Researcher: The target is the REDY-like protein HapK from Algoriphagus: MKKVIITAKVEDSAKWEEGFRTHGELFKRQTCASPIHISIQEGNEVALIFEVENLDTYMKILETEGPAAMANDGVIRETVKIFVMDKEFHL

The starting nanobody, numbered sequentially rather than by an antibody scheme, is: QVQLQESGGGLVQPGGSLRLSCAASGTILRTRLMGWYRQAPGKERELVASINPGGRTKYAESVEGRFTISRDNVKNTLYLQMNSLKPEDTAMYYCRDILTDSWGQGTQVTVSS

Backbone model:
């Protein structure tokens, strides 16, 4: 399982969340594990943290279907940052 | 504001090599799904190579084994190393942040004897 964080700015946080919550089947096809954790900040900034079973499948579907979903949700696509976790600190 | 600036194109003989560069500002390339596209005269733009935030690369079948996409995270620059160039590789080459509708201005690659 790969751990992924995504941050972005959105046009309207409430409308973003409404649209985001309709994409469950898309996220399942992208191999996202439940749950996807979200945080919505003042200033229309959002953050997600989740795990994927197959990062290549996630990215392939993101490339082809992601722009339409992001446009529907009012994501400012130029602001999207994708962090793939690749280092650990064990307590 | 994200800006992408391609460079390194030119005229080269068949079998030659070129290295394309894409300098980025206003974004961090390591966090983006990045690609090189090309458009030959009378043809649609096609994806040539891509690199994802995890470092996985993909290539069009027509260039696999000859082209290498890479990223310098310190210089925030994307590269396309093109070896064994063929006349069929003649095209305008574009650096793109794949999730956006924004393209660079392009750099011309011409492979001719």
């Amino acid at each position: 399982m790969k751990k992924v964080i995504i941050t972005a700015k959105v046009e309207d946080s409430a409308k973003w969340e409404e649209g985001f919550r309709t994409h469950g089947e898309l996220f399942k096809r992208q191999t996202c594990a439940s749950p996807i954790h979200i945080s919505i900040q003042e200033g229309n900034e959002v953050a997600l943290i989740f795990e994927v079973e197959n990062l290549d499948t996630y990215m392939k579907i993101l490339e082809t279907e992601g722009p339409a979903a992001m446009a529907n949700d009012g994501v400012i696509r130029e602001t999207v940052k994708i962090f793939v976790m690749d280092k650990e600190f064990h307590l | 504001q994200v800006q992408l600036q391609e460079s390194g194109g030119g005229l080269v003989q068949p079998g030659g090599s070129l290295r394309l560069s894409c300098a980025a500002s206003g974004t961090i390339l390591r966090t983006r799904l990045m690609g090189w596209y090309r458009q030959a005269p009378g043809k649609e733009r096609e994806l040539v190579a891509s690199i994802n935030p995890g470092g996985r690369t993909k290539y069009a079948e027509s260039v696999e084994g000859r082209f290498t996409i890479s990223r310098d995270n310190v210089k925030n620059t994307l590269y396309l190393q093109m070896n064994s160039l063929k006349p069929e590789d003649t095209a305008m080459y574009y650096c793109r942040d794949i999730l956006t509708d924004s393209w660079g201005q392009g750099t011309q690659v011409t492979v001719s004897s």

Modeller: All structures and binding outcomes here are computed predictions, not measurements.

Researcher: The first mutant has phenylalanine in place of Gly54, which grazes target Leu55 and Val84, and valine in place of Leu99, which rests against target Leu62 and Pro67 and hydrogen-bonds through its backbone to Arg77. Would that be a step backward?

Modeller: Yes, predicted binding worsens sharply, and no reliable pose emerges. Either the added bulk in CDR2 or the shorter side chain in CDR3 could be responsible.

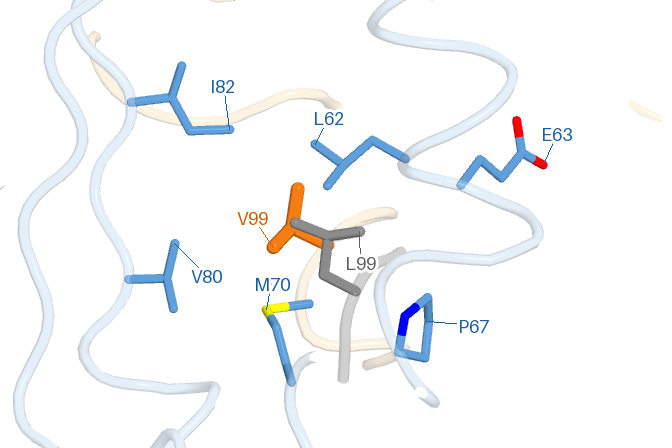
Valine (orange) in place of Leu99 (gray), with target residues including Leu62, Pro67 and Met70 in blue. The close-ups each come from a single predicted structure, whose polar contacts are dashed; the description keeps to bonds found in a majority of the models.

Researcher: Take isoleucine in place of Pro53 and glutamine in place of Lys58, both in CDR2. The proline contacts target Met59 and Ile82, while the lysine skims target Asp56 and Lys60. If built, would this beat the running best?

Modeller: Probably not; it is predicted to fall far short. The nanobody cannot be placed with confidence, and the two mutations' effects cannot be separated.

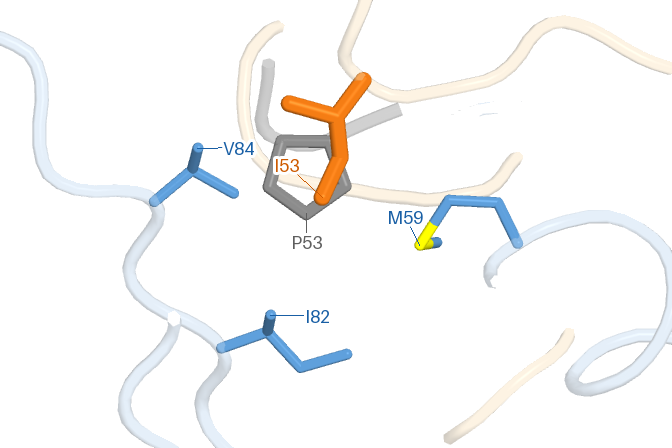
Isoleucine in place of Pro53, with target Met59, Ile82 and Val84.

Researcher: Is alanine in place of Gly54, which scarcely reaches target Leu55 and Val84, worth synthesizing for tighter binding?

Modeller: Yes, likely worth it: predicted binding improves, and this becomes the running best. Ala54 sits against target Val84, so its methyl group probably fills a small hydrophobic gap.

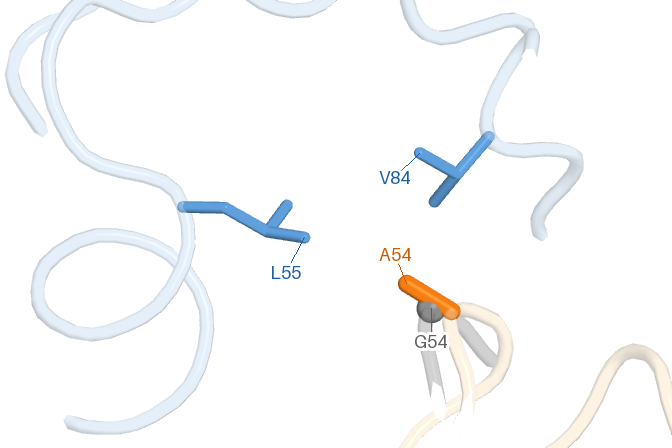
Alanine in place of Gly54, with target Leu55 and Val84.

Researcher: True or false: isoleucine in place of Leu99, which contacts target Leu62, Pro67 and Arg77, would impair recognition?

Modeller: True, modelled recognition is badly impaired. Ile99 keeps the backbone hydrogen bond and touches target Leu62 and Arg77, but loses Pro67. Binder Asp101 also loses its salt bridge to target Arg77. Branching nearer the backbone may fit this helical surface poorly.

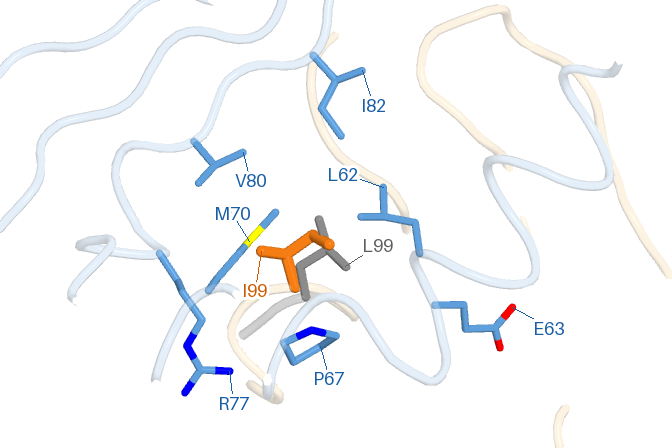
Isoleucine in place of Leu99, with target Leu62, Pro67 and Arg77.

Researcher: Would arginine in place of Pro53, which lies against target Met59 and Ile82, be a step backward?

Modeller: Yes, a large one in the prediction, with no trustworthy pose. Compact, rigid proline may both shape the loop and suit this nonpolar patch, which would also fit the earlier isoleucine result.

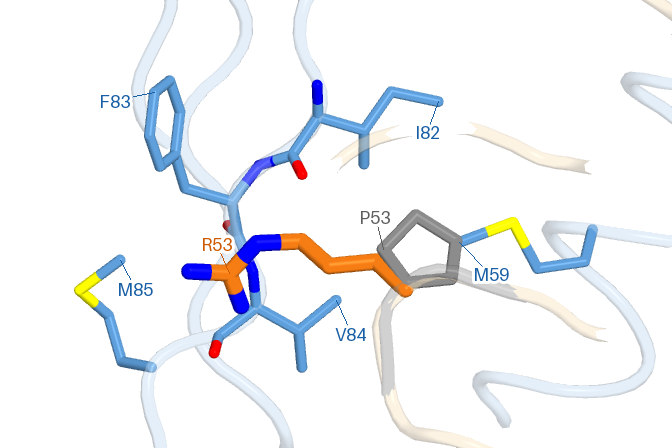
Arginine in place of Pro53, overlaid on the earlier design's pose, with target Met59, Ile82 and Val84.

Researcher: Consider lysine in place of Leu33, a CDR1 residue touching target Glu63. Would that mutant outdo the running best?

Modeller: Probably not; it is expected to bind worse. Lys33 forms a salt bridge with target Glu63 and touches Met59, but other contacts shift. Binder Leu99 trades target Leu62 for Met70 and Val80, binder Arg32 stops packing against Val80, and binder Asp101 loses its bridge. The new charge pair apparently fails to repay that disturbance.

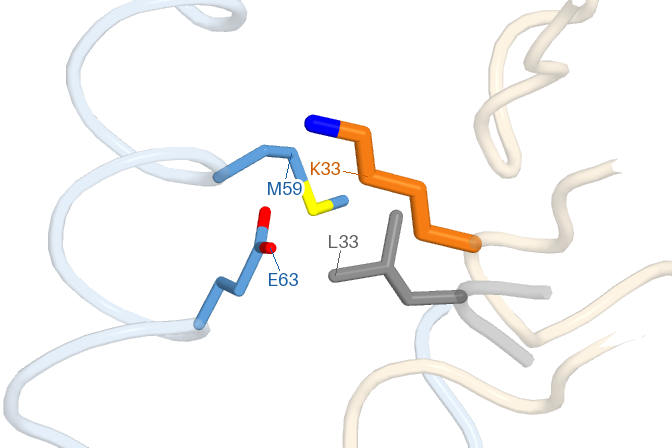
Lysine in place of Leu33, with target Met59 and Glu63.

Researcher: Binder Thr31, in CDR1, lies against Lys81 and Phe83 on a target strand, with a backbone-to-backbone hydrogen bond to Ile82. Is tryptophan in place of Thr31 worth making?

Modeller: No, it is predicted to bind far worse. Trp31 keeps both packing partners but loses the hydrogen bond, suggesting that its bulk pushes the backbones apart. Binder Leu99 gains target Met70, while the Arg32 packing on target Val80 and the Asp101 bridge disappear again.

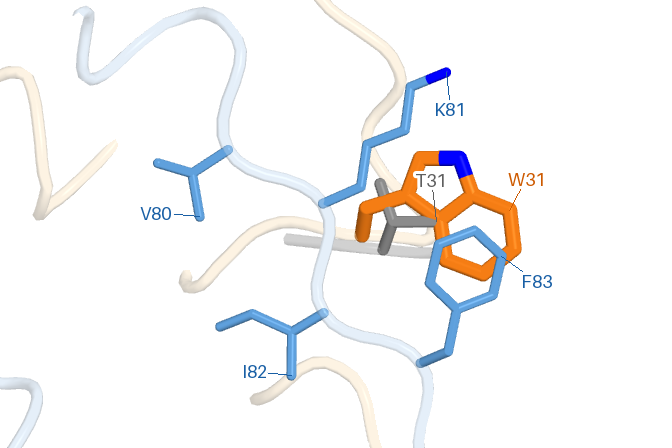
Tryptophan in place of Thr31, with target Lys81, Ile82 and Phe83.

Researcher: True or false: isoleucine in place of Leu33, whose only packing partner is target Glu63, would impair recognition?

Modeller: False; predicted recognition improves, and Ile33 joins Ala54 in the running best. It keeps target Glu63 and adds Met59, Leu62 and Ile82. Its shape seems to suit the hydrophobic surface where helix meets strand.

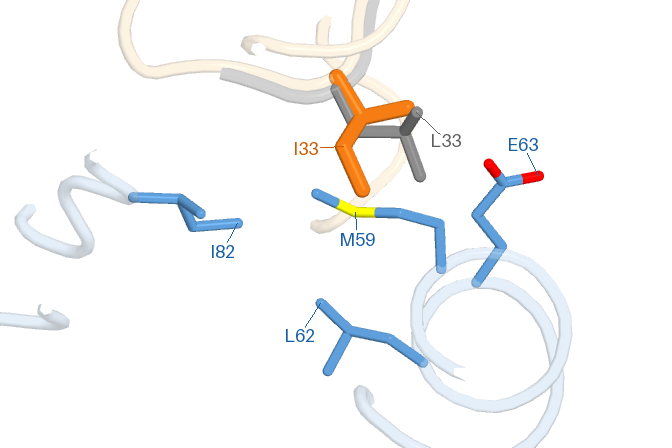
Isoleucine in place of Leu33, with target Met59, Leu62, Glu63 and Ile82.

Researcher: On this new background, binder Leu99 still contacts target Leu62, Pro67 and Arg77. Would isoleucine in place of Leu99 now beat the running best?

Modeller: Probably not; computed binding falls far short. Ile99 keeps the backbone bond and touches target Leu62, Met70 and Arg77, but again misses Pro67, which may need leucine's shape. Elsewhere, binder Val2 gains target Glu78, while binder Arg32 loses its Val80 packing and Asp101 its bridge.

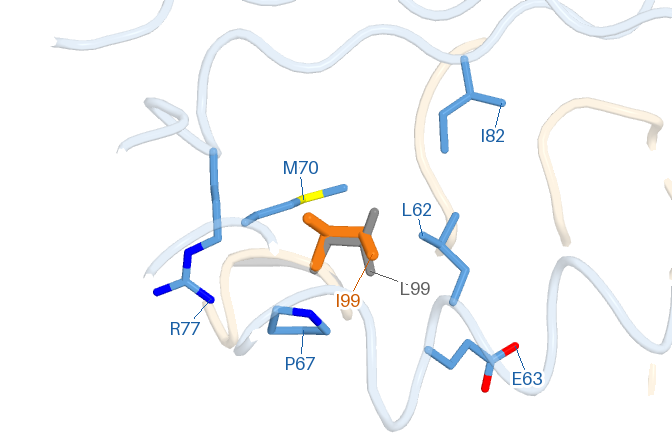
Isoleucine in place of Leu99, with target Leu62, Pro67, Met70 and Arg77.

Researcher: Is tryptophan in place of Thr100, a CDR3 residue resting on target Arg77 and Glu78, worth synthesizing?

Modeller: No, predicted binding is much weaker. Trp100 retains only Glu78. Binder Arg32 loses its hydrogen bonds to the backbone of target Arg77 and Val80, along with its Val80 packing, and bonds to the Glu78 backbone instead. The large ring probably displaces that arginine.

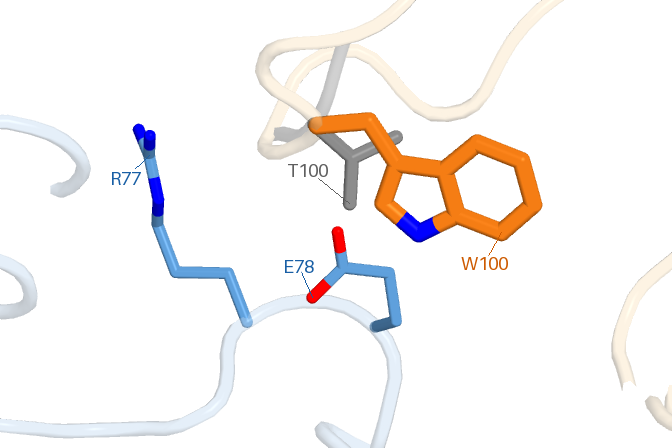
Tryptophan in place of Thr100, with target Arg77 and Glu78.

Researcher: Binder Arg56, in CDR2, forms a salt bridge with target Asp56. Would aspartate in place of Arg56 be a step backward?

Modeller: No, the prediction is more like standing still. The new aspartate only brushes target Leu55, and binder Val2 picks up target Glu78. Since even reversing the charge is tolerated, that bridge probably contributes little. The running best keeps Arg56.

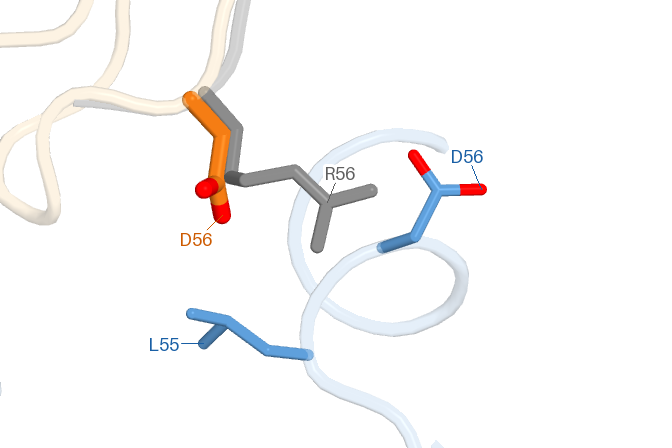
Aspartate in place of binder Arg56, with target Leu55 and Asp56.

Researcher: Suppose we put isoleucine in place of Thr31, which lies along target Lys81, Ile82 and Phe83. Would it bind better than the running best?

Modeller: Probably not; it is modelled as far worse, without a dependable pose to explain why. Together with the tryptophan result, this suggests that the strand pairing favors a small, possibly polar, side chain.

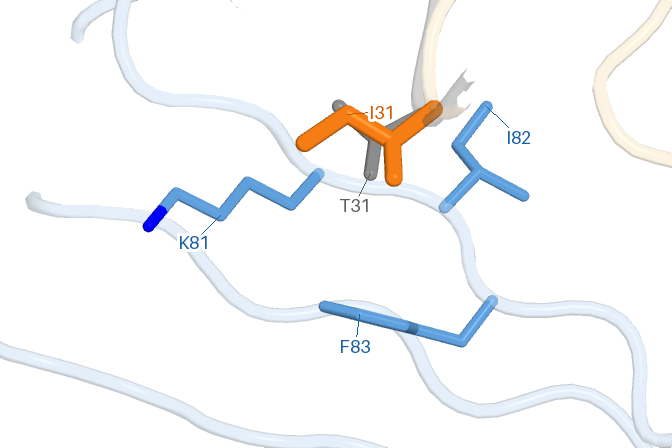
Isoleucine in place of Thr31, with target Lys81, Ile82 and Phe83.

Researcher: Is glycine in place of Thr100, the neighbor of target Arg77 and Glu78, worth making for tighter binding?

Modeller: No, it is expected to bind worse. Gly100 makes only faint contact with Arg77. Removing the side chain sacrifices packing and may loosen the loop.

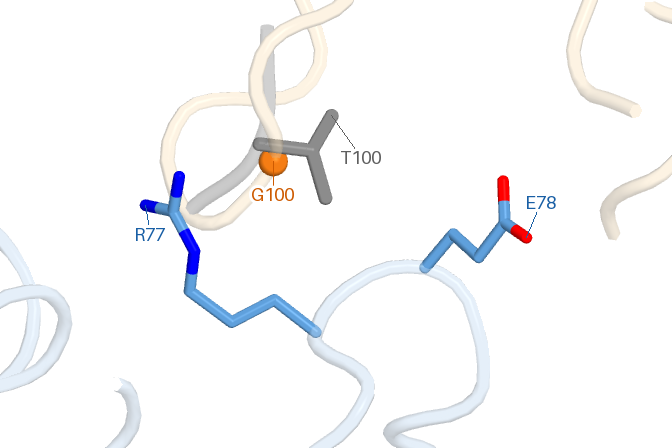
Glycine in place of Thr100, with target Arg77 and Glu78.

Researcher: Now take lysine in place of Arg30, which forms a salt bridge with target Asp86, and tyrosine in place of Ile33, which contacts target Met59, Leu62, Glu63 and Ile82. True or false: these CDR1 mutations would impair recognition?

Modeller: True, predicted recognition suffers. Lys30 loses the bridge and merely grazes target Ile82, while Tyr33 keeps only Met59. Binder Arg32 moves a hydrogen bond from target Arg77 to Glu78 and loses its Val80 packing. Lysine may be too short or tyrosine too bulky, but neither is tested alone.

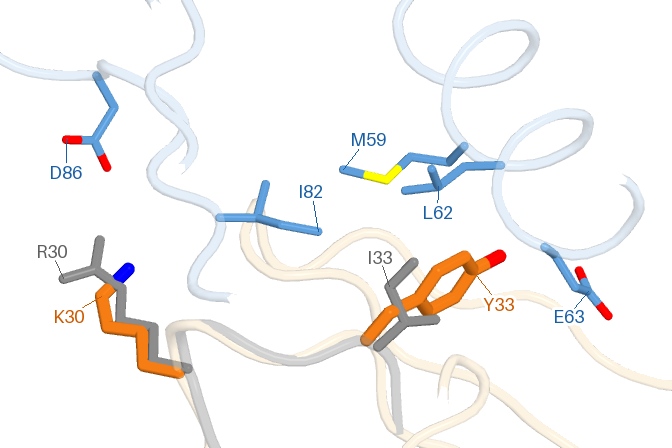
Tyrosine in place of Ile33 and lysine in place of Arg30, with target Met59, Glu63, Ile82 and Asp86.

Researcher: What about lysine in place of Arg56, which pairs with target Asp56, plus serine in place of Thr100, which touches target Arg77 and Glu78? A step backward?

Modeller: No, a predicted step forward, and both mutations enter the running best. Lys56 keeps the salt bridge and Ser100 keeps both contacts. Binder Lys58 gains a bridge to target Glu63 and binder Val2 meets target Glu78, although the Asp101 bridge goes. The interface may settle more favorably, but neither mutation can take sole credit.

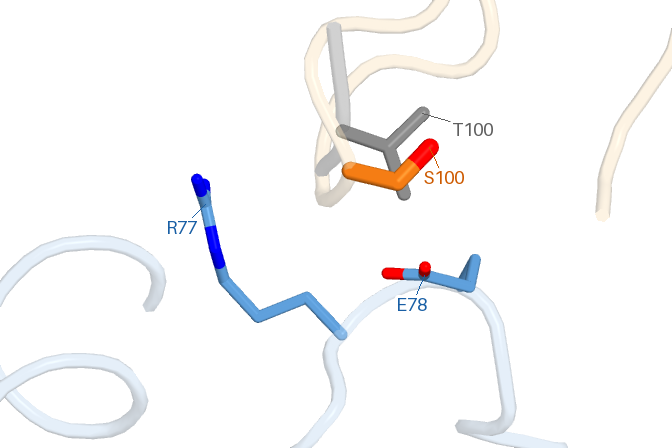
Serine in place of Thr100, with target Arg77 and Glu78.

Researcher: Binder Ile33 now contacts target Met59, Glu63 and Ile82. If built, would a mutant with leucine in place of Ile33 beat the running best?

Modeller: Probably not; its predicted binding falls short. Leu33 touches only Glu63, supporting the idea that isoleucine's shape is what reaches the hydrophobic residues.

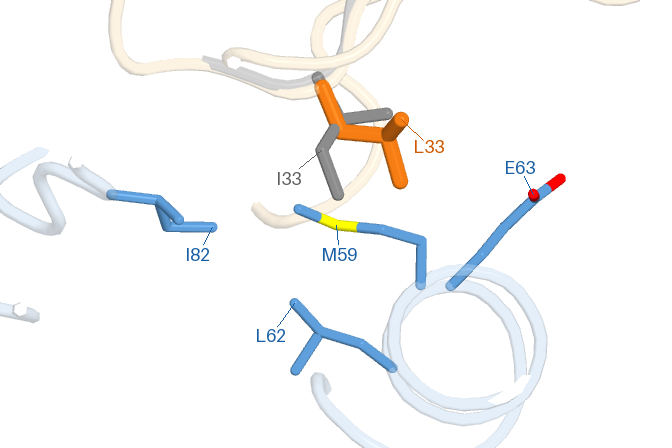
Leucine in place of Ile33, with target Met59, Leu62, Glu63 and Ile82.

Researcher: Which design is best overall?

Modeller: The one carrying Ile33, Ala54, Lys56 and Ser100: QVQLQESGGGLVQPGGSLRLSCAASGTILRTRIMGWYRQAPGKERELVASINPAGKTKYAESVEGRFTISRDNVKNTLYLQMNSLKPEDTAMYYCRDILSDSWGQGTQVTVSS

It is predicted to bind far better than the starting nanobody, with moderate confidence in its interface.

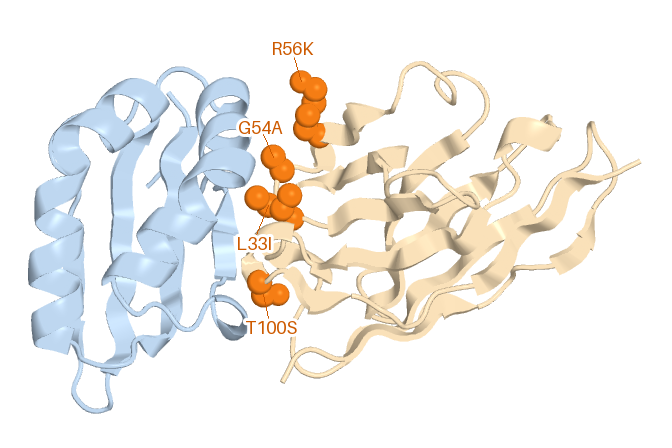
The final complex, with the target pale blue, the binder pale orange and the changed side chains as orange spheres.

Researcher: What does this target want from a binder?

Modeller: The predictions favor closely fitted nonpolar side chains: binder Ile33 and Pro53 against target Met59 and Ile82, Ala54 against target Val84, and Leu99 against target Leu62 and Pro67. Shape matters, since isoleucine is preferred at 33 and leucine at 99.

They also favor keeping hydrogen bonds to the target backbone, from binder Thr31 to Ile82 and from binder Arg32 to Arg77 and Val80, with a small serine or threonine at 100. Salt bridges are less clear-cut. Those from binder positions 56 and 101 look dispensable, while those from Arg30 and Lys58 are present in the best design but never tested in isolation.

The predictions argue against larger hydrophobic residues at 31, lysine at 33, replacing Pro53, branching near the backbone at 99, and either a bulky ring or no side chain at 100.